# Side-chain swaps in a nanobody against TusD/DsrE

The target was the sulfur relay protein TusD/DsrE from Gammaproteobacteria.

Target sequence: MRYALLVLSPPDSGSSSRQALEFAKALGRAKHNVASVFFFDAGALTALTACESSADEEDLRKEWQALGEDGGIPLFACVASAQRFGVGDGRNLEERCLPGFAIAGLGELIEASSIADRLMTFGD

Starting nanobody, numbered sequentially along the chain: QVQLQESGGGLVQAGGSLRLSCAASGTSLRFYRVGWYRQAPGKEREFVATINSVGYTKYADSVKGRFTISRDNAKNTVYLQMNSLKPEDTAVYYCAVLNNYGYPYDDDPDYWGQGTQVTVSS

Co-folded model of the target and the binder:
Amino acid sequence: MRYALLVLSPPDSGSSSRQALEFAKALGRAKHNVASVFFFDAGALTALTACESSADEEDLRKEWQALGEDGGIPLFACVASAQRFGVGDGRNLEERCLPGFAIAGLGELIEASSIADRLMTFGD
Amino acid sequence: QVQLQESGGGLVQAGGSLRLSCAASGTSLRFYRVGWYRQAPGKEREFVATINSVGYTKYADSVKGRFTISRDNAKNTVYLQMNSLKPEDTAVYYCAVLNNYGYPYDDDPDYWGQGTQVTVSS
Repeated sequence: MRYALLVLSPPDSGSSSRQALEFAKALGRAKHNVASVFFFDAGALTALTACESSADEEDLRKEWQALGEDGGIPLFACVASAQRFGVGDGRNLEERCLPGFAIAGLGELIEASSIADRLMTFGD
Repeated sequence: QVQLQESGGGLVQAGGSLRLSCAASGTSLRFYRVGWYRQAPGKEREFVATINSVGYTKYADSVKGRFTISRDNAKNTVYLQMNSLKPEDTAVYYCAVLNNYGYPYDDDPDYWGQGTQVTVSS
């Protein structure tokens, strides 16, 4: 099956973002396609460099990055969400965007949802 | 129906360059990892390069530094720029749509193109 994941929670809670990561890994082990992961609202902070983070938060970011880089899973951060929760204007977001992620708009989420068999939402 | 059509192959002298194109129809490549593979006569098909939908690339060691994979999502097309070609690069080149399993699966494509011949003469 083809899945799209929507992550609304930030990396710093005892959080559904970790649950989403483990779900994505489990889908791959079961030979299901993870067409995209979209980080929306506070979830967009996952894709951005942070001034202060706990070790657990940085481990979560690194595990997501590995899925996006070596794992081939498209990881998108909503541009409006990243602007609202990040610092600076939209032009600076690409400089803050961690490897393995891309800044994208709502149009990408709609398109990814249209090709997926399942849309799974992870939020607190 | 997904169809992949390669083009840009041909005969070239050693040291020369070619640019291969893979145009897709029946699906958007926007969310797919796409790869190039090649098969020389009498050999098994081997991995050459991949690019995912956000632009991350991987290359076989034998082509690293000489070949560049890229994508143009507006044209629904993936490219392979091949520089410093060697006779060993002679093969039929195939593009393929890959699965996003979260692991580096270089040999598990969903869809294959028809192939384009590249011949590098001494």

All structures and binding outcomes described here were computed, and none was measured in an experiment.

## Design 1: G102L

When G102L was introduced into the starting design, predicted binding declined. Binder G102, in CDR3, had formed a backbone-to-backbone hydrogen bond with target G71, whereas the leucine variant could not be placed reliably. Such a bond brings two main chains close together, which may have left little room for a side chain. The starting design remained the running best.

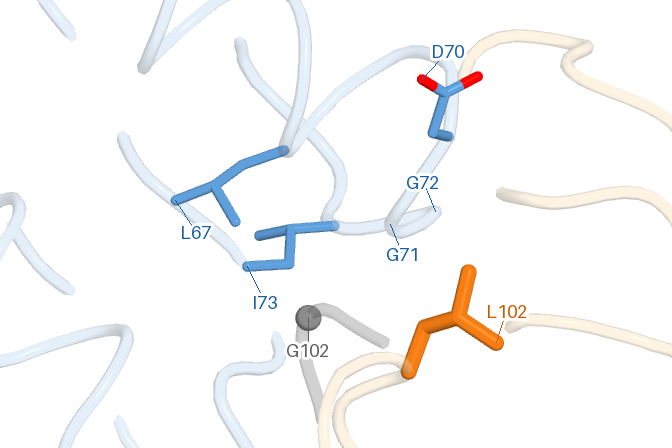
G102L near target G71, G72 and I73, with the old side chain in gray, the new one in orange and target residues in blue. The close-ups each come from a single predicted structure, whose polar contacts are dashed; only those that persist from model to model count as bonds in the text.

## Design 2: N52F

If N52F were made, the prediction ran, binding would be severely compromised. Binder N52, in CDR2, had hydrogen-bonded to the backbone of target G68 and rested against G72. With phenylalanine, no dependable model of the complex emerged. A small, neutral amide probably suited this stretch of backbone better than a bulky ring unable to form the same bond.

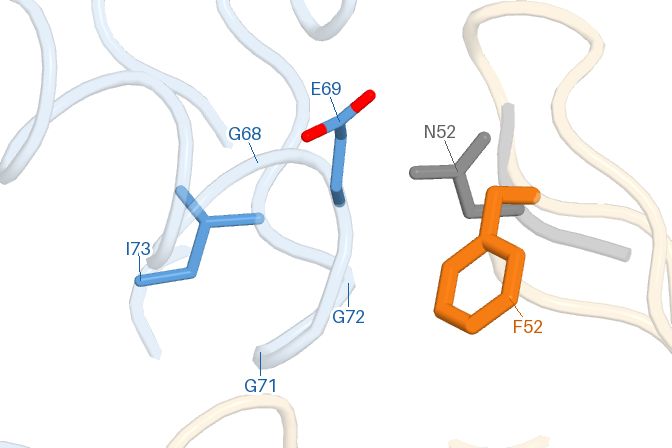
N52F beside target G68, E69, G71 and G72.

## Design 3: F31S

The F31S variant was predicted to bind the target far worse. Binder F31, in CDR1, had nestled among target F76 and the helix residues E108, E111, A112 and I115. The serine variant's position on the target was uncertain. A small polar side chain presumably could not replace the ring's hydrophobic packing.

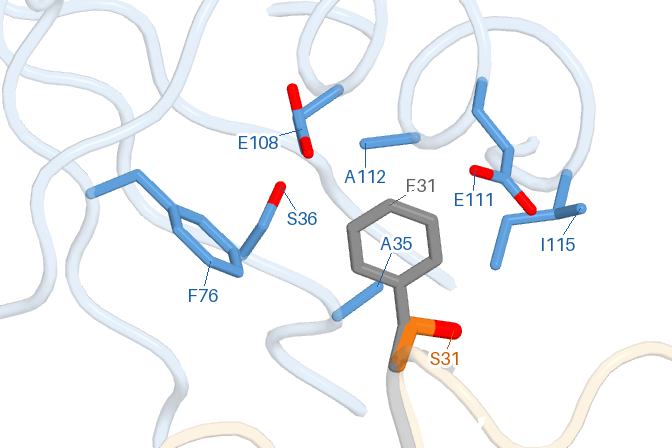
F31S laid onto the earlier design's pose, among target F76, E108, E111, A112 and I115.

## Design 4: R30S

In the model, the R30S variant looked like a much worse binder than the running best. Binder R30, in CDR1, had lain against target F76 and E108 and formed a salt bridge with the latter. No trustworthy arrangement was found with serine, which lacks both the reach and the positive charge of arginine. Either loss could have mattered.

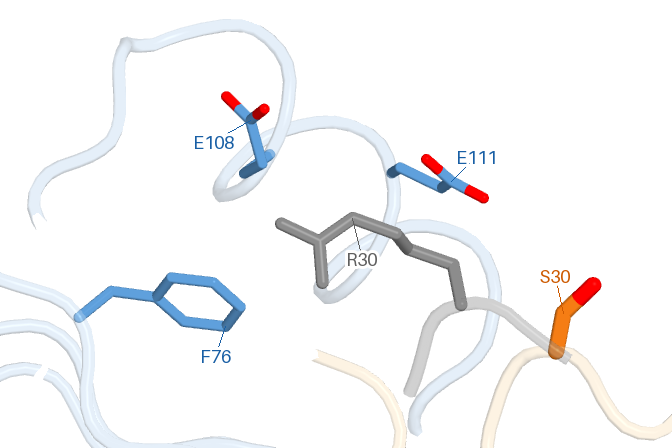
R30S with target F76, E108 and E111.

## Design 5: G102A

The G102A variant's computed affinity was lower than that of the running best. The complex could not be modelled with confidence, so the fate of the backbone bond from binder G102 to target G71 was unknown. Because alanine adds only a methyl group, the result suggested either a very tight space or a loop conformation that favors glycine.

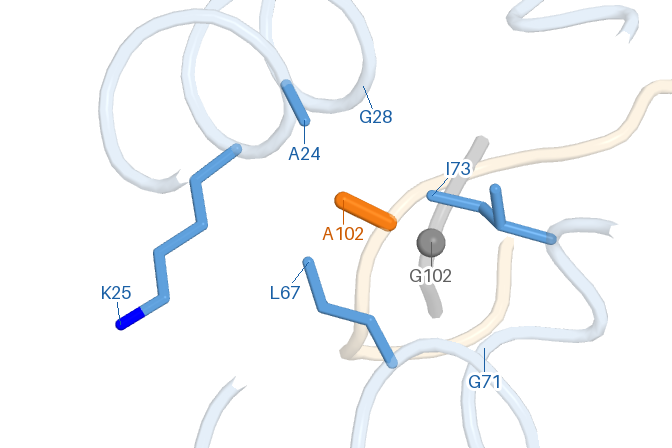
G102A with target G28, L67, G71 and I73.

## Design 6: Y101K

When Y101K was introduced into the running best, modelled binding declined. Binder Y101, in CDR3, had covered target G28, K31, H32 and N33, while the lysine variant had no well-defined placement. A flexible chain was probably a poor substitute for a broad ring, and its charge may have been unwelcome beside target K31.

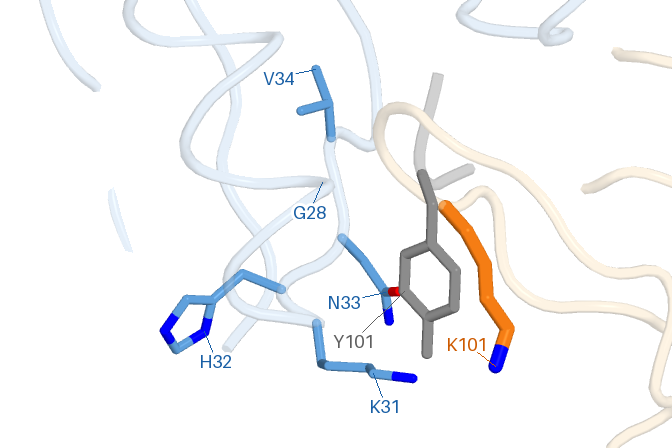
Y101K beside target G28, K31, H32 and N33.

## Design 7: F31Y

If F31Y were made, binding would be expected to suffer greatly. The swap kept the ring that had sat against target F76, A112 and I115, yet it yielded no reliable complex. The added hydroxyl may have crowded the site or been buried without a partner. Like serine, tyrosine brought polarity to a place that seemed to prefer none.

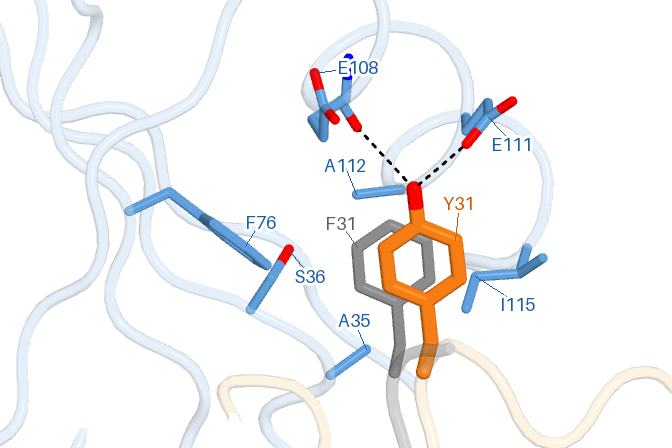
F31Y among target S36, F76, A112 and I115.

## Design 8: Y103L

The Y103L variant was predicted to bind about as well as the running best. Binder Y103, in CDR3, had leaned on target G28, whereas leucine only grazed target D70 and G71. The ring therefore appeared to contribute little in this arrangement. The swap was not carried forward.

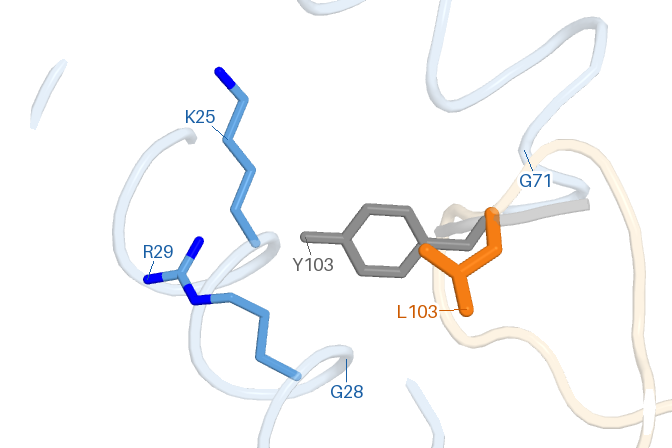
Y103L near target K25, G28, R29 and G71.

## Design 9: F31N

As modelled, the F31N variant looked like a far worse binder than the running best. Where binder F31 had fitted between target F76 and the neighboring helix, asparagine left the interface unresolved. Its result matched those of serine and tyrosine, strengthening the inference that the site called for a nonpolar side chain of about phenylalanine's size.

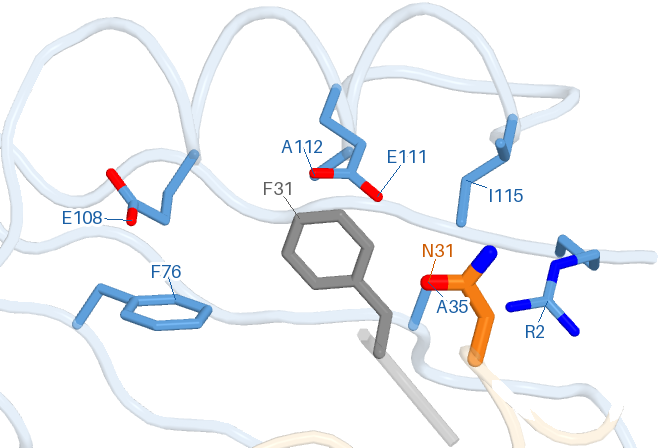
F31N among target F76, E111, A112 and I115.

## Design 10: Y56M

Seemingly, the Y56M variant's predicted affinity was about the same as that of the running best. At this CDR2 position, methionine lay against target E69 just as tyrosine had, so that contact did not require a ring. Elsewhere, binder N100 gained a backbone hydrogen bond to target N33 and lost its contact with target I73, while binder N99 lost its hydrogen bond to target N33. The starting design stayed the running best.

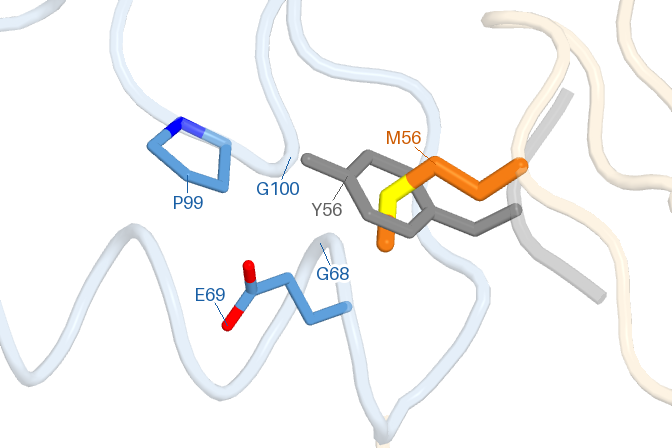
Y56M with target G68, E69, P99 and G100.

## Design 11: S53A

When S53A was introduced into the running best, predicted binding improved. Both serine and alanine at this CDR2 position touched target P74, and elsewhere binder N99 lost its hydrogen bond to target N33. The contacts thus did not explain the gain, although a methyl group may suit the nonpolar proline ring better than a hydroxyl that must shed water. S53A was carried forward in the new running best.

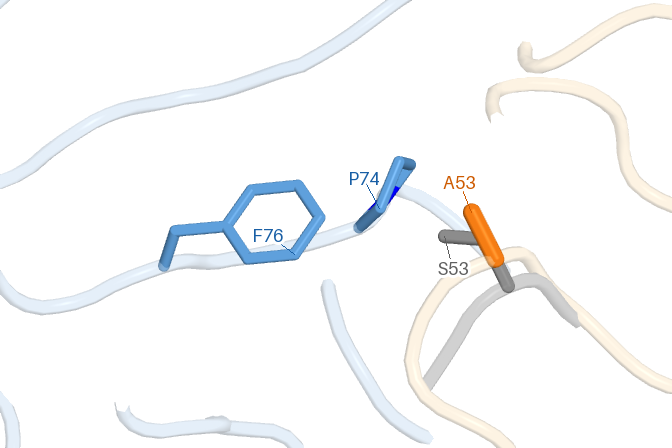
S53A beside target P74 and F76.

## Design 12: N100D

If N100D were added, binding would be expected to improve greatly. In the running best, binder N100, in CDR3, had made a backbone hydrogen bond to target N33, hydrogen-bonded to the backbone of target V34 through both its main chain and its side chain, and touched target I73. Aspartate kept only the bond to N33, and the nanobody shifted on the target.

Binder F31 gained a backbone hydrogen bond to target R2 and a contact with target F38, and binder Y56 came to rest on target D70. In exchange, binder R30 lost its salt bridge with target E108, binder R33 its contact with target G72, and binder N52 its hydrogen bond to target G68.

Unlike asparagine, a charged aspartate side chain cannot donate a hydrogen bond, which may have disfavored the old arrangement at target V34. The benefit probably came from the overall fit after the shift, since D100 itself made no new contact. The design carrying S53A and N100D became the running best.

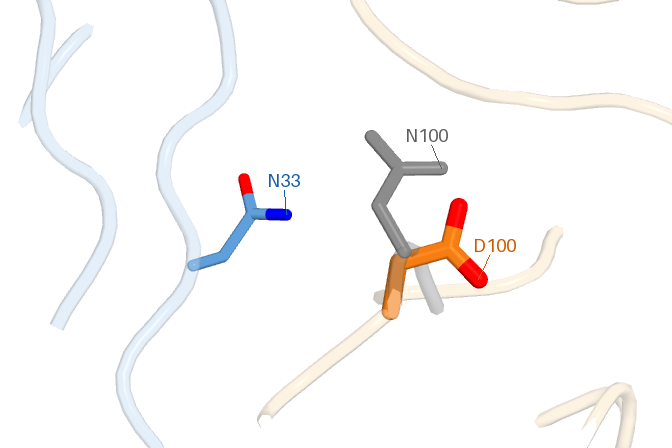
N100D beside target N33, with the old binder laid onto the new pose.

## Design 13: R30L

The R30L variant was predicted to bind far worse than the running best. After the shift, binder R30 had rested on target E111 without a salt bridge, and the leucine variant could not be positioned convincingly. Together with R30S, this suggested that a long, positively charged side chain was valuable near the acidic helix in either arrangement.

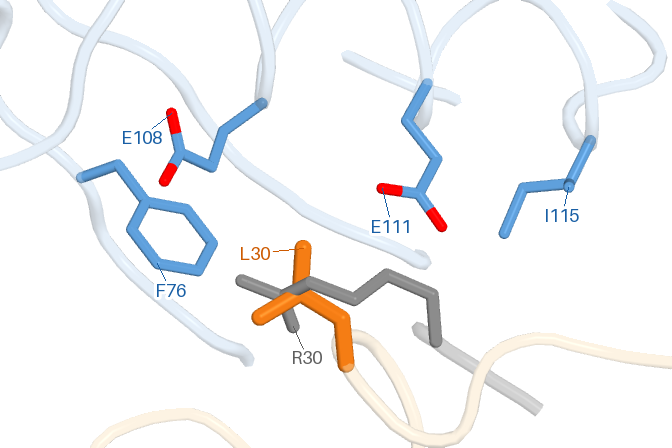
R30L with target F76, E108, E111 and I115.

## Design 14: N52D

By prediction, the N52D variant looked like a much worse binder than the running best. Binder N52 had by then only brushed target G71 and G72, and aspartate made similarly faint contact with target G68. Binder R30 gained contact with target F76, but binder N99 lost a backbone hydrogen bond to target R2 and binder Y101 parted from target M1.

The local contacts did not account for so large a decline. Repulsion from target E69 and D70 was one possibility, and N52F had also pointed to a preference for a small, neutral side chain.

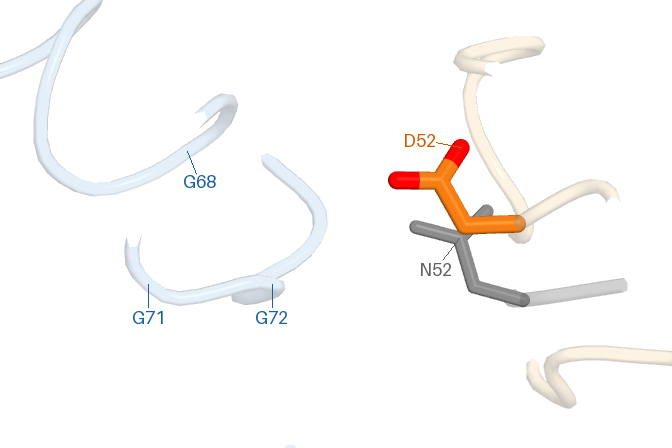
N52D near target G68, G71 and G72.

## Design 15: G102V

The G102V variant's computed affinity was far lower than that of the running best. In the shifted complex, binder G102 had shared a backbone-to-backbone hydrogen bond with target H32, and with valine no credible placement was found. As with leucine and alanine, the side chain probably obstructed a close approach or strained the loop. The swap was not kept.

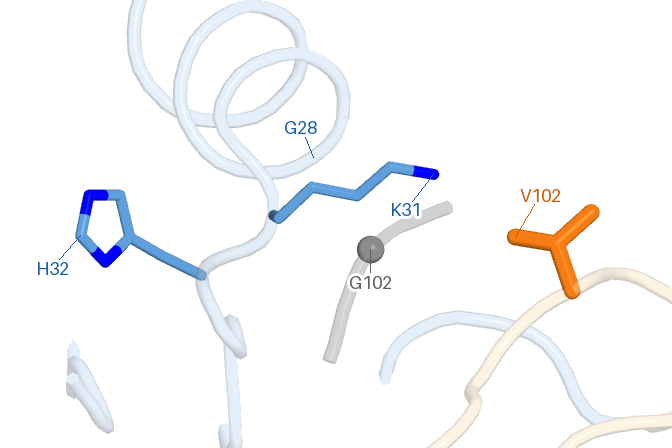
G102V laid onto the earlier design's pose, near target G28, K31 and H32.

## The design with S53A and N100D

The best design overall carried S53A and N100D, and it was predicted to bind far better than the starting nanobody, with a confidently modelled interface.

Final sequence: QVQLQESGGGLVQAGGSLRLSCAASGTSLRFYRVGWYRQAPGKEREFVATINAVGYTKYADSVKGRFTISRDNAKNTVYLQMNSLKPEDTAVYYCAVLNDYGYPYDDDPDYWGQGTQVTVSS

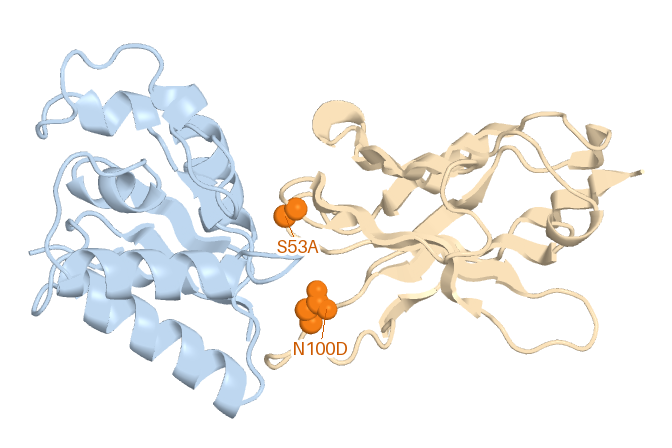
The whole final complex, with the target in pale blue, the binder in pale orange and the side chains from S53A and N100D as orange spheres.

## What the predictions favored against this target

In CDR1, the predictions favored phenylalanine at binder position 31, seated among target S36, F38, F76, E111, A112 and I115, with arginine at position 30 against target E111. In CDR2, they favored asparagine at 52 and the small, nonpolar alanine at 53, which shared target P74 with the untested binder V54.

In CDR3, aspartate was preferred at 100, in a loop that bonded through its backbone to target R2, G28, H32 and N33. Tyrosine was preferred to lysine at 101, and glycine to every replacement tried at 102. Positions 56 and 103 tolerated methionine and leucine respectively, although both were tested only before the shift.

The swaps to avoid, by these predictions, were those that added polarity at binder position 31, removed the long cationic side chain at 30, put bulk or negative charge at 52, or placed even a small side chain at 102.